How does a small protein grip a surface of strands and helices, where oily side chains lie among charged ones and buried polar groups need partners? That is the problem this site on a Streptomyces SDR family NAD(P)-dependent oxidoreductase poses for our 63-residue minibinder. Nothing here is synthesized or tested; all structures and binding effects are computed.

Target: MERFEGQTVVVTGGSGGMGSSHVRGYHAEGANVVIAGRDDDAGRDLAARLGQRALSVHLDVTSEDDWAALVREVEGHFGPITILVNNAGIQNPAAPIEHTELRTWEHTFGVNVTGQFLGIRAVAPSMRRGGGGSIVNVASTMAHVGTAFYAPYTASKWAVRGLTKTAALELGRDNIRVNSIHPGVVSTR

Starting binder: MILIIVDLNDPDGNPKAYDDIKLLVKSIIRYYTGIDDVDVDLSGDSVTIEVDTETGEIRFYVH

Structure prediction before any mutation:
């Protein structure tokens, strides 16, 4: 019996990078996987390579309409969503804080914070219908320290920690777990 | 070096099996290093995983 048989996993930013590694990992363990992202060609190509139990869905994480459409399509194919991996994110170009444009700040927060919030809000009813679930928010090691020249990114990843903790308290009664992971590449010299 | 910090929220104080999160940690390690056979230990409120990309050594720190 495969470990994630019967689970339905949505991975945002799932068509490339770490996201595609997550998708492949869950799929190899028997999950239904949803590759959610803006790059439809990459998502469909990955879904085709995985074959059974893989679905590519267009998702701009900042779009309420895209989230609603995703939930409807996924439930129609696989039933209730049981795992959400909020993996989509962007990193702003390095700049001193005084040279960081408001548009860069707003865009970074939109994707990294608002997008994860919208995902949690969209999937929680589906998870309740299925009797519970798990939400994993991908932040960064930068959520645990300050990092010069990355003010929008750093602030957004710290905000993800707060969002995660509040959602865990609110959704725990519904058998929905909310946790965060914080990957980072560091120099050891 | 790859650093992965896992923040676990267990508001009831009950230990949980975190197979889904363990799989995500494994997939991060695979993405950066190609290493597939990792036994992830998440016993604690916060766990730090260090992966030495030159030696392949993996260390766990529980907080």
């Amino acid at each position: 019996m495969e470990r994630f048989e019967g689970q339905t996993v949505v991975v945002t930013g799932g068509s490339g990078g770490m996201g595609s590694s997550h998708v492949r990992g869950y799929h190899a363990e028997g999950a239904n996987v949803v590759i959610a992202g803006r790059d439809d060609d990459a998502g469909r190509d990955l879904a085709a390579r995985l074959g059974q139990r893989a679905l590519s869905v267009h998702l701009d994480v900042t779009s309420e309409d895209d989230w609603a459409a995703l939930v409807r399509e996924v439930e129609g194919h696989f039933g209730p969503i049981t795992i959400l991996v909020n993996n989509a994110g962007i990193q702003n170009p390095a700049a001193p804080i005084e040279h960081t444009e408001l548009r860069t700040w707003e865009h970074t927060f939109g994707v990294n914070v608002t997008g994860q919030f919208l995902g949690i809000r969209a999937v929680a009813p589906s998870m309740r219908r299925g009797g519970g679930g798990s939400i994993v928010n991908v932040a960064s090691t930068m959520a645990h320290v300050g990092t010069a020249f990355y003010a929008p990114y750093t602030a957004s990843k710290w905000a993800v920690r707060g969002l995660t903790k509040t959602a865990a308290l609110e959704l725990g009664r519904d058998n929905i777990r909310v946790n965060s992971i914080h990957p980072g590449v560091v120099s050891t010299r | 070096m790859i650093l992965i910090i896992v923040d676990l929220n267990d508001p009831d104080g009950n230990p949980k099996a975190y197979d889904d999160i363990k799989l995500l940690v494994k997939s991060i390690i695979r993405y950066y290093t190609g290493i597939d056979d990792v036994d992830v230990d998440l016993s604690g409120d916060s766990v730090t995983i260090e992966v030495d990309t030159e030696t392949g050594e993996i260390r766990f720190y529980v907080h």

Each variant edits the reference, the best binder so far. Edits come in groups, so explanations are inferences.

## Variant 1

Problem: Are D7Y, S27K and R30T predicted to favour binding or disfavour it?

Solution: They strongly disfavour it. On the binder's first strand, tyrosine 7 keeps the backbone pairing with target S180 but cannot replace aspartate's salt bridge to target R161. Both helix edits surrender hydrogen bonds to target S21, probably adding to the cost.

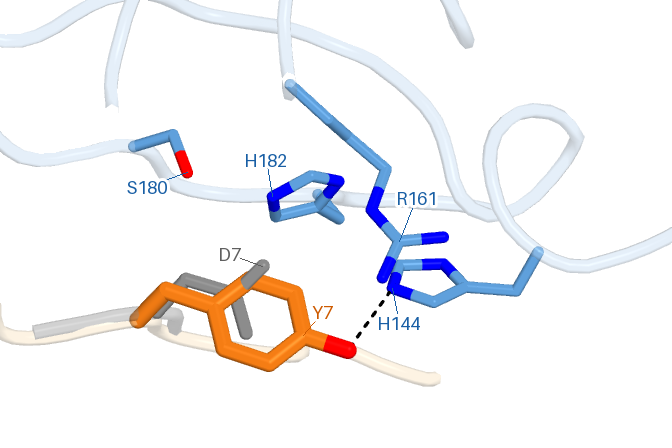
D7Y with target H144, R161, S180 and H182 (old side chain gray, new orange, target blue). Each close-up shows one of several predicted models, with close polar atoms joined by dashes; the text follows the consensus of the predictions, so the two can differ.

## Variant 2

Problem: With D7E, N14D and S27R, would the modelled complex be more or less stable?

Solution: More stable, and this becomes the reference. Glutamate 7 keeps the bridge to target R161, and its longer chain also rests against target H182. Arginine 27 hydrogen-bonds to target S21 and extends to G25. Both plausibly help, while loop position 14 makes no lasting contact.

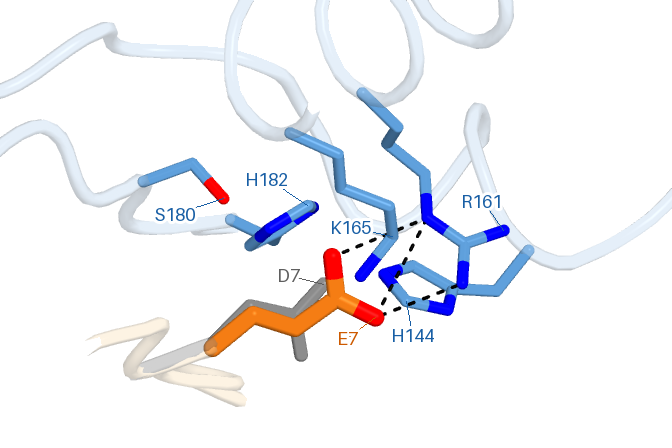
D7E with target R161, K165 and H182.

## Variant 3

Problem: Are L3K, D10S and Y31E predicted to strengthen or weaken binding?

Solution: They strengthen it, and all are carried forward. Lysine 3 lies against target T141 and V186, as leucine did. The gain may come from new hydrogen bonds: loop serine 10 to target V178 and N179, and helix glutamate 31 to target S21.

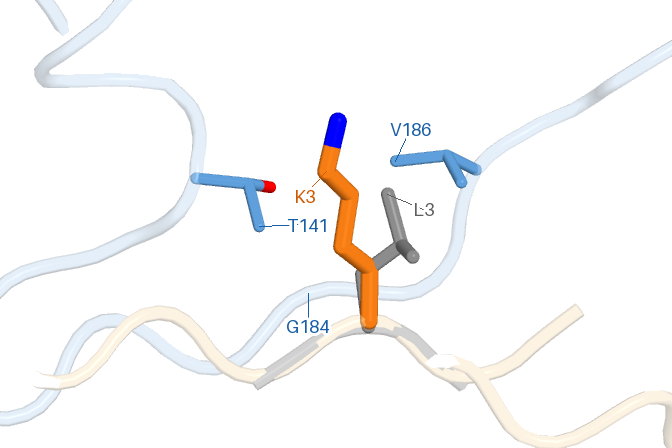
L3K with target T141, G184 and V186.

## Variant 4

Problem: In what direction, if any, would I2K, K3F and D20T move predicted binding?

Solution: Downward. Phenylalanine 3 leaves target T141, and binder M1 loses its backbone pairing with target V186, suggesting a frayed strand end. In the helix, threonine 20 gains target I83 but gives up F4 and a hydrogen bond to S134.

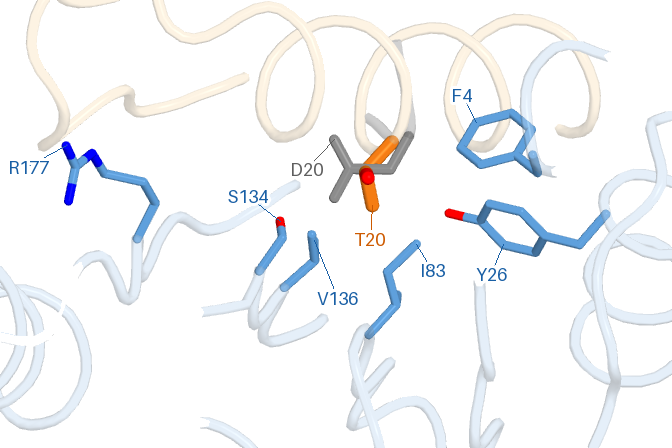
D20T with target F4, Y26, I83 and S134.

## Variant 5

Problem: Are E7A, A17L, D19E and E31R expected to harm binding?

Solution: Yes, severely. Alanine 7 keeps only backbone pairing, losing the reference's salt bridges to target R161 and K165, the likeliest cause. Arginine 31 also drops the hydrogen bond to target S21.

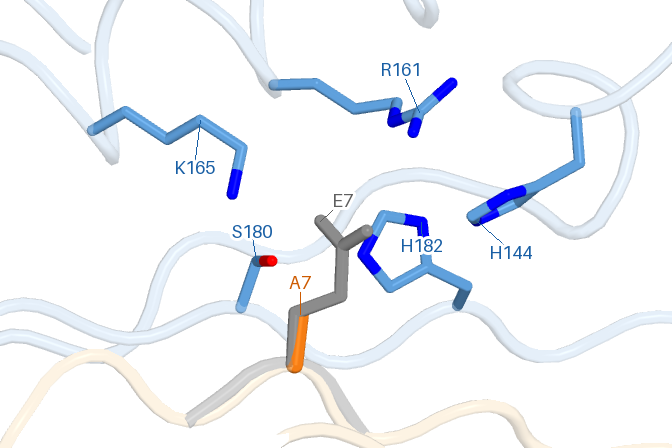
E7A with target R161, K165 and H182.

## Variant 6

Problem: Do K3M, S10D and E31R improve or worsen predicted binding?

Solution: They worsen it. Methionine 3 reproduces lysine's contacts, so suspicion falls elsewhere: aspartate 10 loses serine's hydrogen bond to the target V178 backbone, and arginine 31 again forfeits target S21.

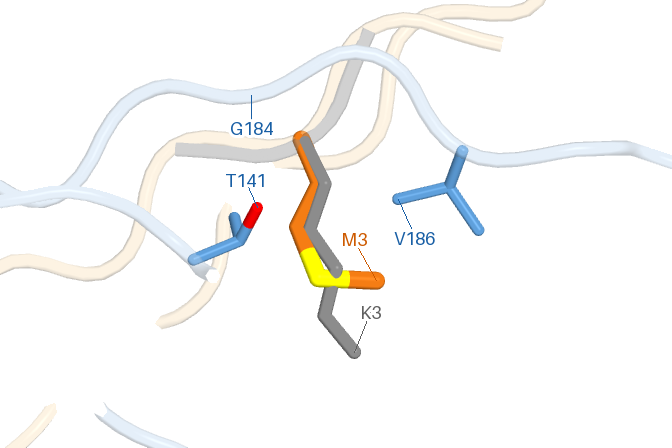
K3M with target T141, G184 and V186.

## Variant 7

Problem: Does the modelling favour or disfavour binding with I2V, K3E and L24K?

Solution: It heavily disfavours it. The binder's helix seats L24 in a largely hydrophobic pocket of target H22, Y26, V85, V136 and I181. Lysine hydrogen-bonds to H22 there, but burying its charge probably costs more. Valine 2 also slips off target V185.

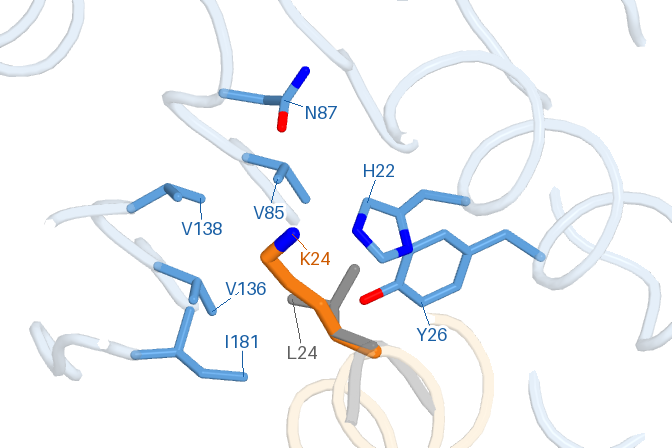
L24K with target H22, Y26, V85, V136 and I181.

## Variant 8

Problem: Would S10Y, L24A, I28M and E31D make the computed complex more or less stable?

Solution: Much less stable. Alanine 24 hardly reaches the pocket walls, presumably leaving a cavity, and the shorter aspartate 31 loses target M18. New contacts from tyrosine 10 to target A168, and methionine 28 to target V138 and I181, do not compensate.

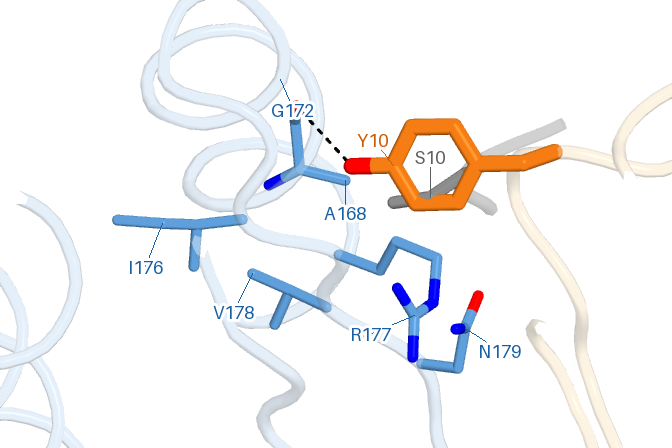
S10Y with target A168, R177 and N179.

## Variant 9

Problem: Is the I2L, K16F, D20V, D36E variant predicted to strengthen or weaken binding?

Solution: To strengthen it, making it the new reference. Where lysine 16 had no stable partner, phenylalanine meets target F4, Q7, I83 and S134. Valine 20 trades a hydrogen bond to target S134 for packing there and on I83. Together they plausibly bury a hydrophobic patch. Leucine 2 only grazes the target, and position 36 stays clear.

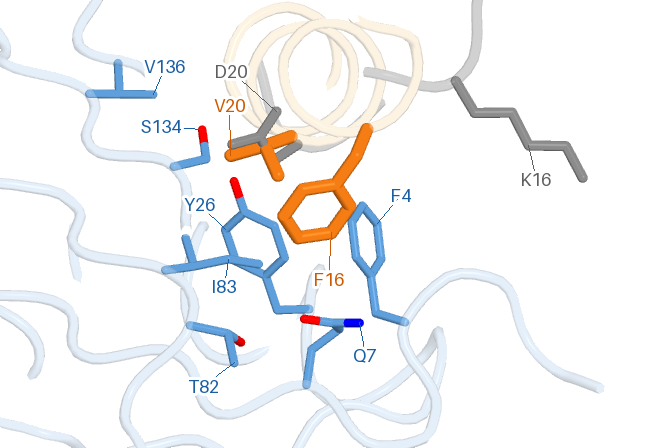
D20V and K16F with target F4, Q7, Y26, I83 and S134.

## Variant 10

Problem: Which way would L2D, L8N and D14K move computed binding?

Solution: Sharply downward. Binder D14 now forms a salt bridge with target R177 in the reference, and lysine puts a like charge there instead. Positions 2 and 8 remain marginal contacts, but binder M1 comes unpaired from target V186, which may also matter.

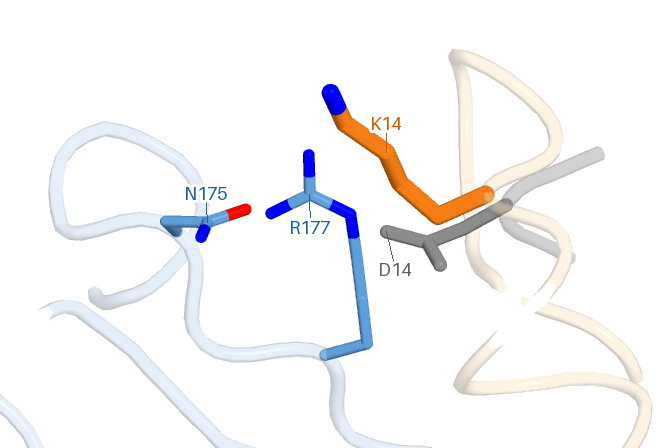
D14K with target N175 and R177.

## Variant 11

Problem: Are L8R, R27H and E31D likely to harm modelled binding?

Solution: Yes, greatly. Histidine 27 touches only target G25, abandoning arginine's hydrogen bonds to S21 and packing on H22. Aspartate 31 keeps its bond to target S21 and position 8 stays peripheral, so position 27 is the leading suspect.

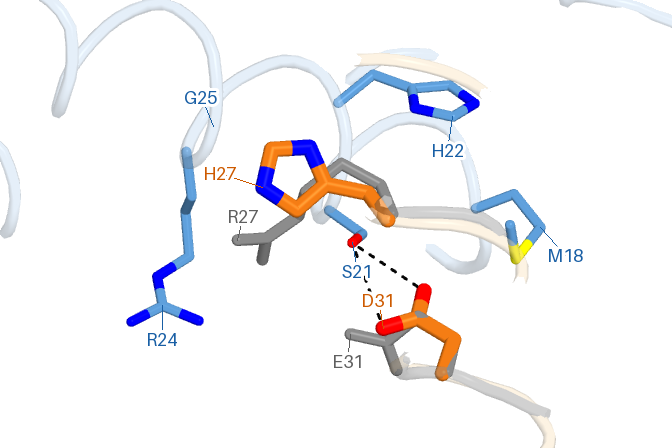
R27H and E31D with target M18, S21, H22 and G25.

## Variant 12

Problem: Can you tell whether L2Q, E7K and E31D improve or worsen predicted binding?

Solution: They worsen it greatly. Lysine 7 loses both salt bridges and brings positive charge beside target R161, a probable repulsion. Aspartate 31 also leaves target M18.

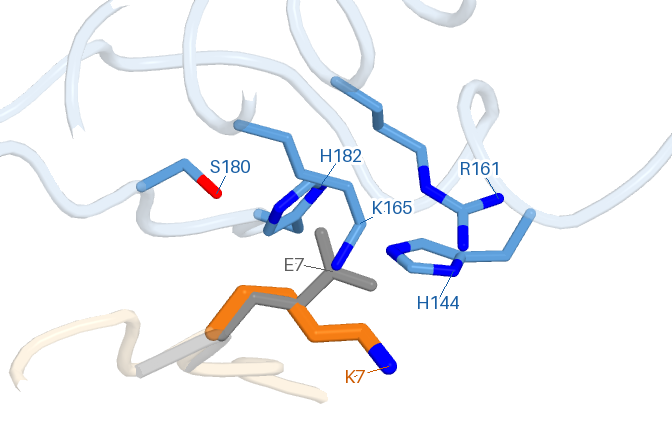
E7K with target R161, K165 and H182.

## Variant 13

Problem: Are D14E, L23A and E31I expected to favour binding or disfavour it?

Solution: They disfavour it, perhaps through accumulated losses. Glutamate 14 keeps the charge but not the bridge to target R177. In the helix, alanine 23 falls short of leucine's partners, target G25 and E29, and isoleucine 31 cannot hydrogen-bond to target S21.

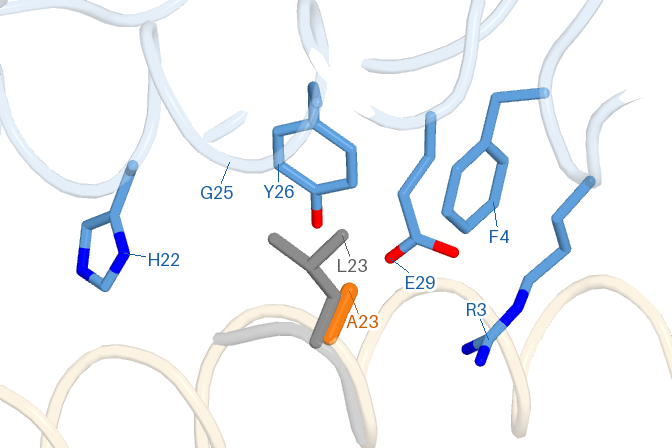
L23A with target F4, G25, Y26 and E29.

## Variant 14

Problem: If L2A, K3Q, E7P and L24N went in, would the predicted complex be more or less stable?

Solution: Far less stable. Proline 7, lacking both charge and an amide hydrogen, loses the salt bridges and the pairing with target S180. Glutamine 3 comes unpaired from target G184. Asparagine 24 hydrogen-bonds to target H22 and Y26 but misses V85, V136 and I181.

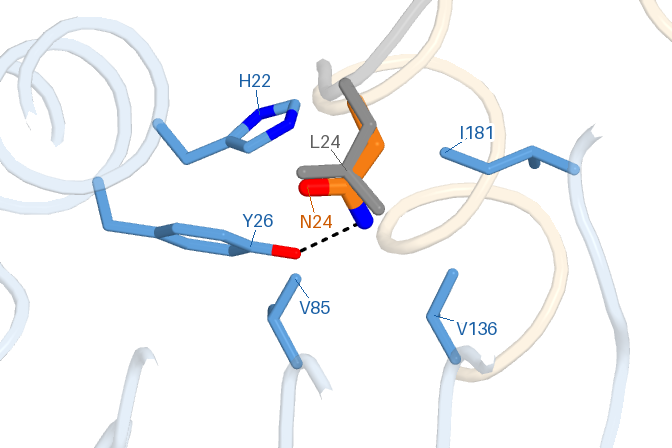
L24N with target H22, Y26, V85, V136 and I181.

## Variant 15

Problem: Are K3M, L8M, N9H and L23F predicted to strengthen or weaken binding?

Solution: To weaken it. Histidine 9 loses asparagine's hydrogen bond to target V178, and nearby binder E7 loses its bridge to target K165. Phenylalanine 23 keeps leucine's partners except target G25, so the disturbance around position 9 may matter more.

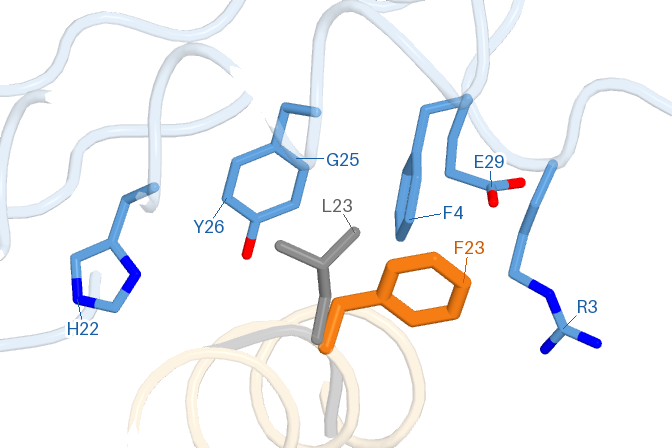
L23F with target F4, G25, Y26 and E29.

## Variant 16

Problem: In what direction would L8V, L23H, L24E and R27Y shift predicted binding?

Solution: Steeply downward. Glutamate 24 retains leucine's neighbours and adds hydrogen bonds, but probably pays dearly for burying charge. Histidine 23 leaves target G25, Y26 and E29 for R3, while tyrosine 27 swaps side-chain bonds to target S21 for bonds to G25 and Y26.

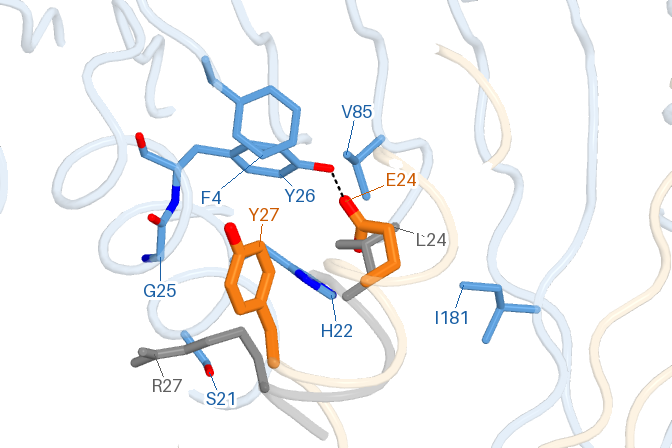
R27Y and L24E with target S21, H22, G25, Y26 and V85.

## Variant 17

Problem: Are L8I, I21K, L23D and Y32R expected to be harmful to binding?

Solution: Yes, very. Aspartate 23 gains a salt bridge to target R3 but sheds leucine's packing and approaches the like-charged target E29. Arginine 32 leaves target V185. Lysine 21 still touches target N179, so contacts say little about its role.

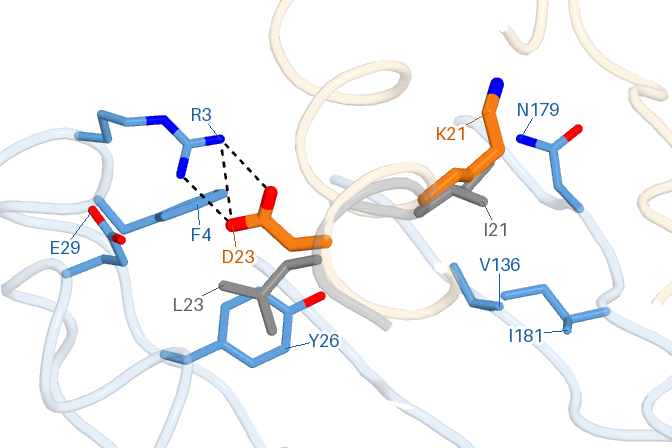
L23D and I21K with target R3, F4, Y26, E29 and N179.

## What the target wants

The best design is variant 9, predicted to bind far better than the start, with a confidently modelled interface.

Final binder: MLKIIVELNSPDGDPFAYDVIKLLVKRIIREYTGIEDVDVDLSGDSVTIEVDTETGEIRFYVH

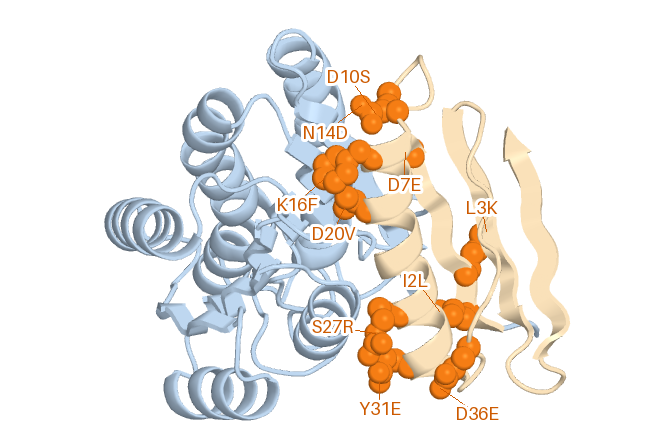
The final complex, with target pale blue, binder pale orange and changed side chains as orange spheres.

The predictions favour a binder strand whose positions 1, 3, 5 and 7 pair with the target backbone at V186, G184, H182 and S180. They favour glutamate at 7, facing target R161 and K165, and aspartate at 14, facing target R177. Between these, asparagine 9 and serine 10 suit the target's V178 and N179.

Along the binder's helix, they favour phenylalanine 16 and valine 20 over target F4 and I83, leucine 23 against target Y26, and leucine 24 filling the pocket. Long polar side chains, arginine 27 and glutamate 31, both pack and hydrogen-bond at target S21.

They disfavour losing the acid at 7, placing positive charge at 7 or 14, interrupting the strand with proline, and making 23 or 24 small, polar or charged. In these models, a new hydrogen bond or salt bridge seldom makes up for lost hydrophobic burial.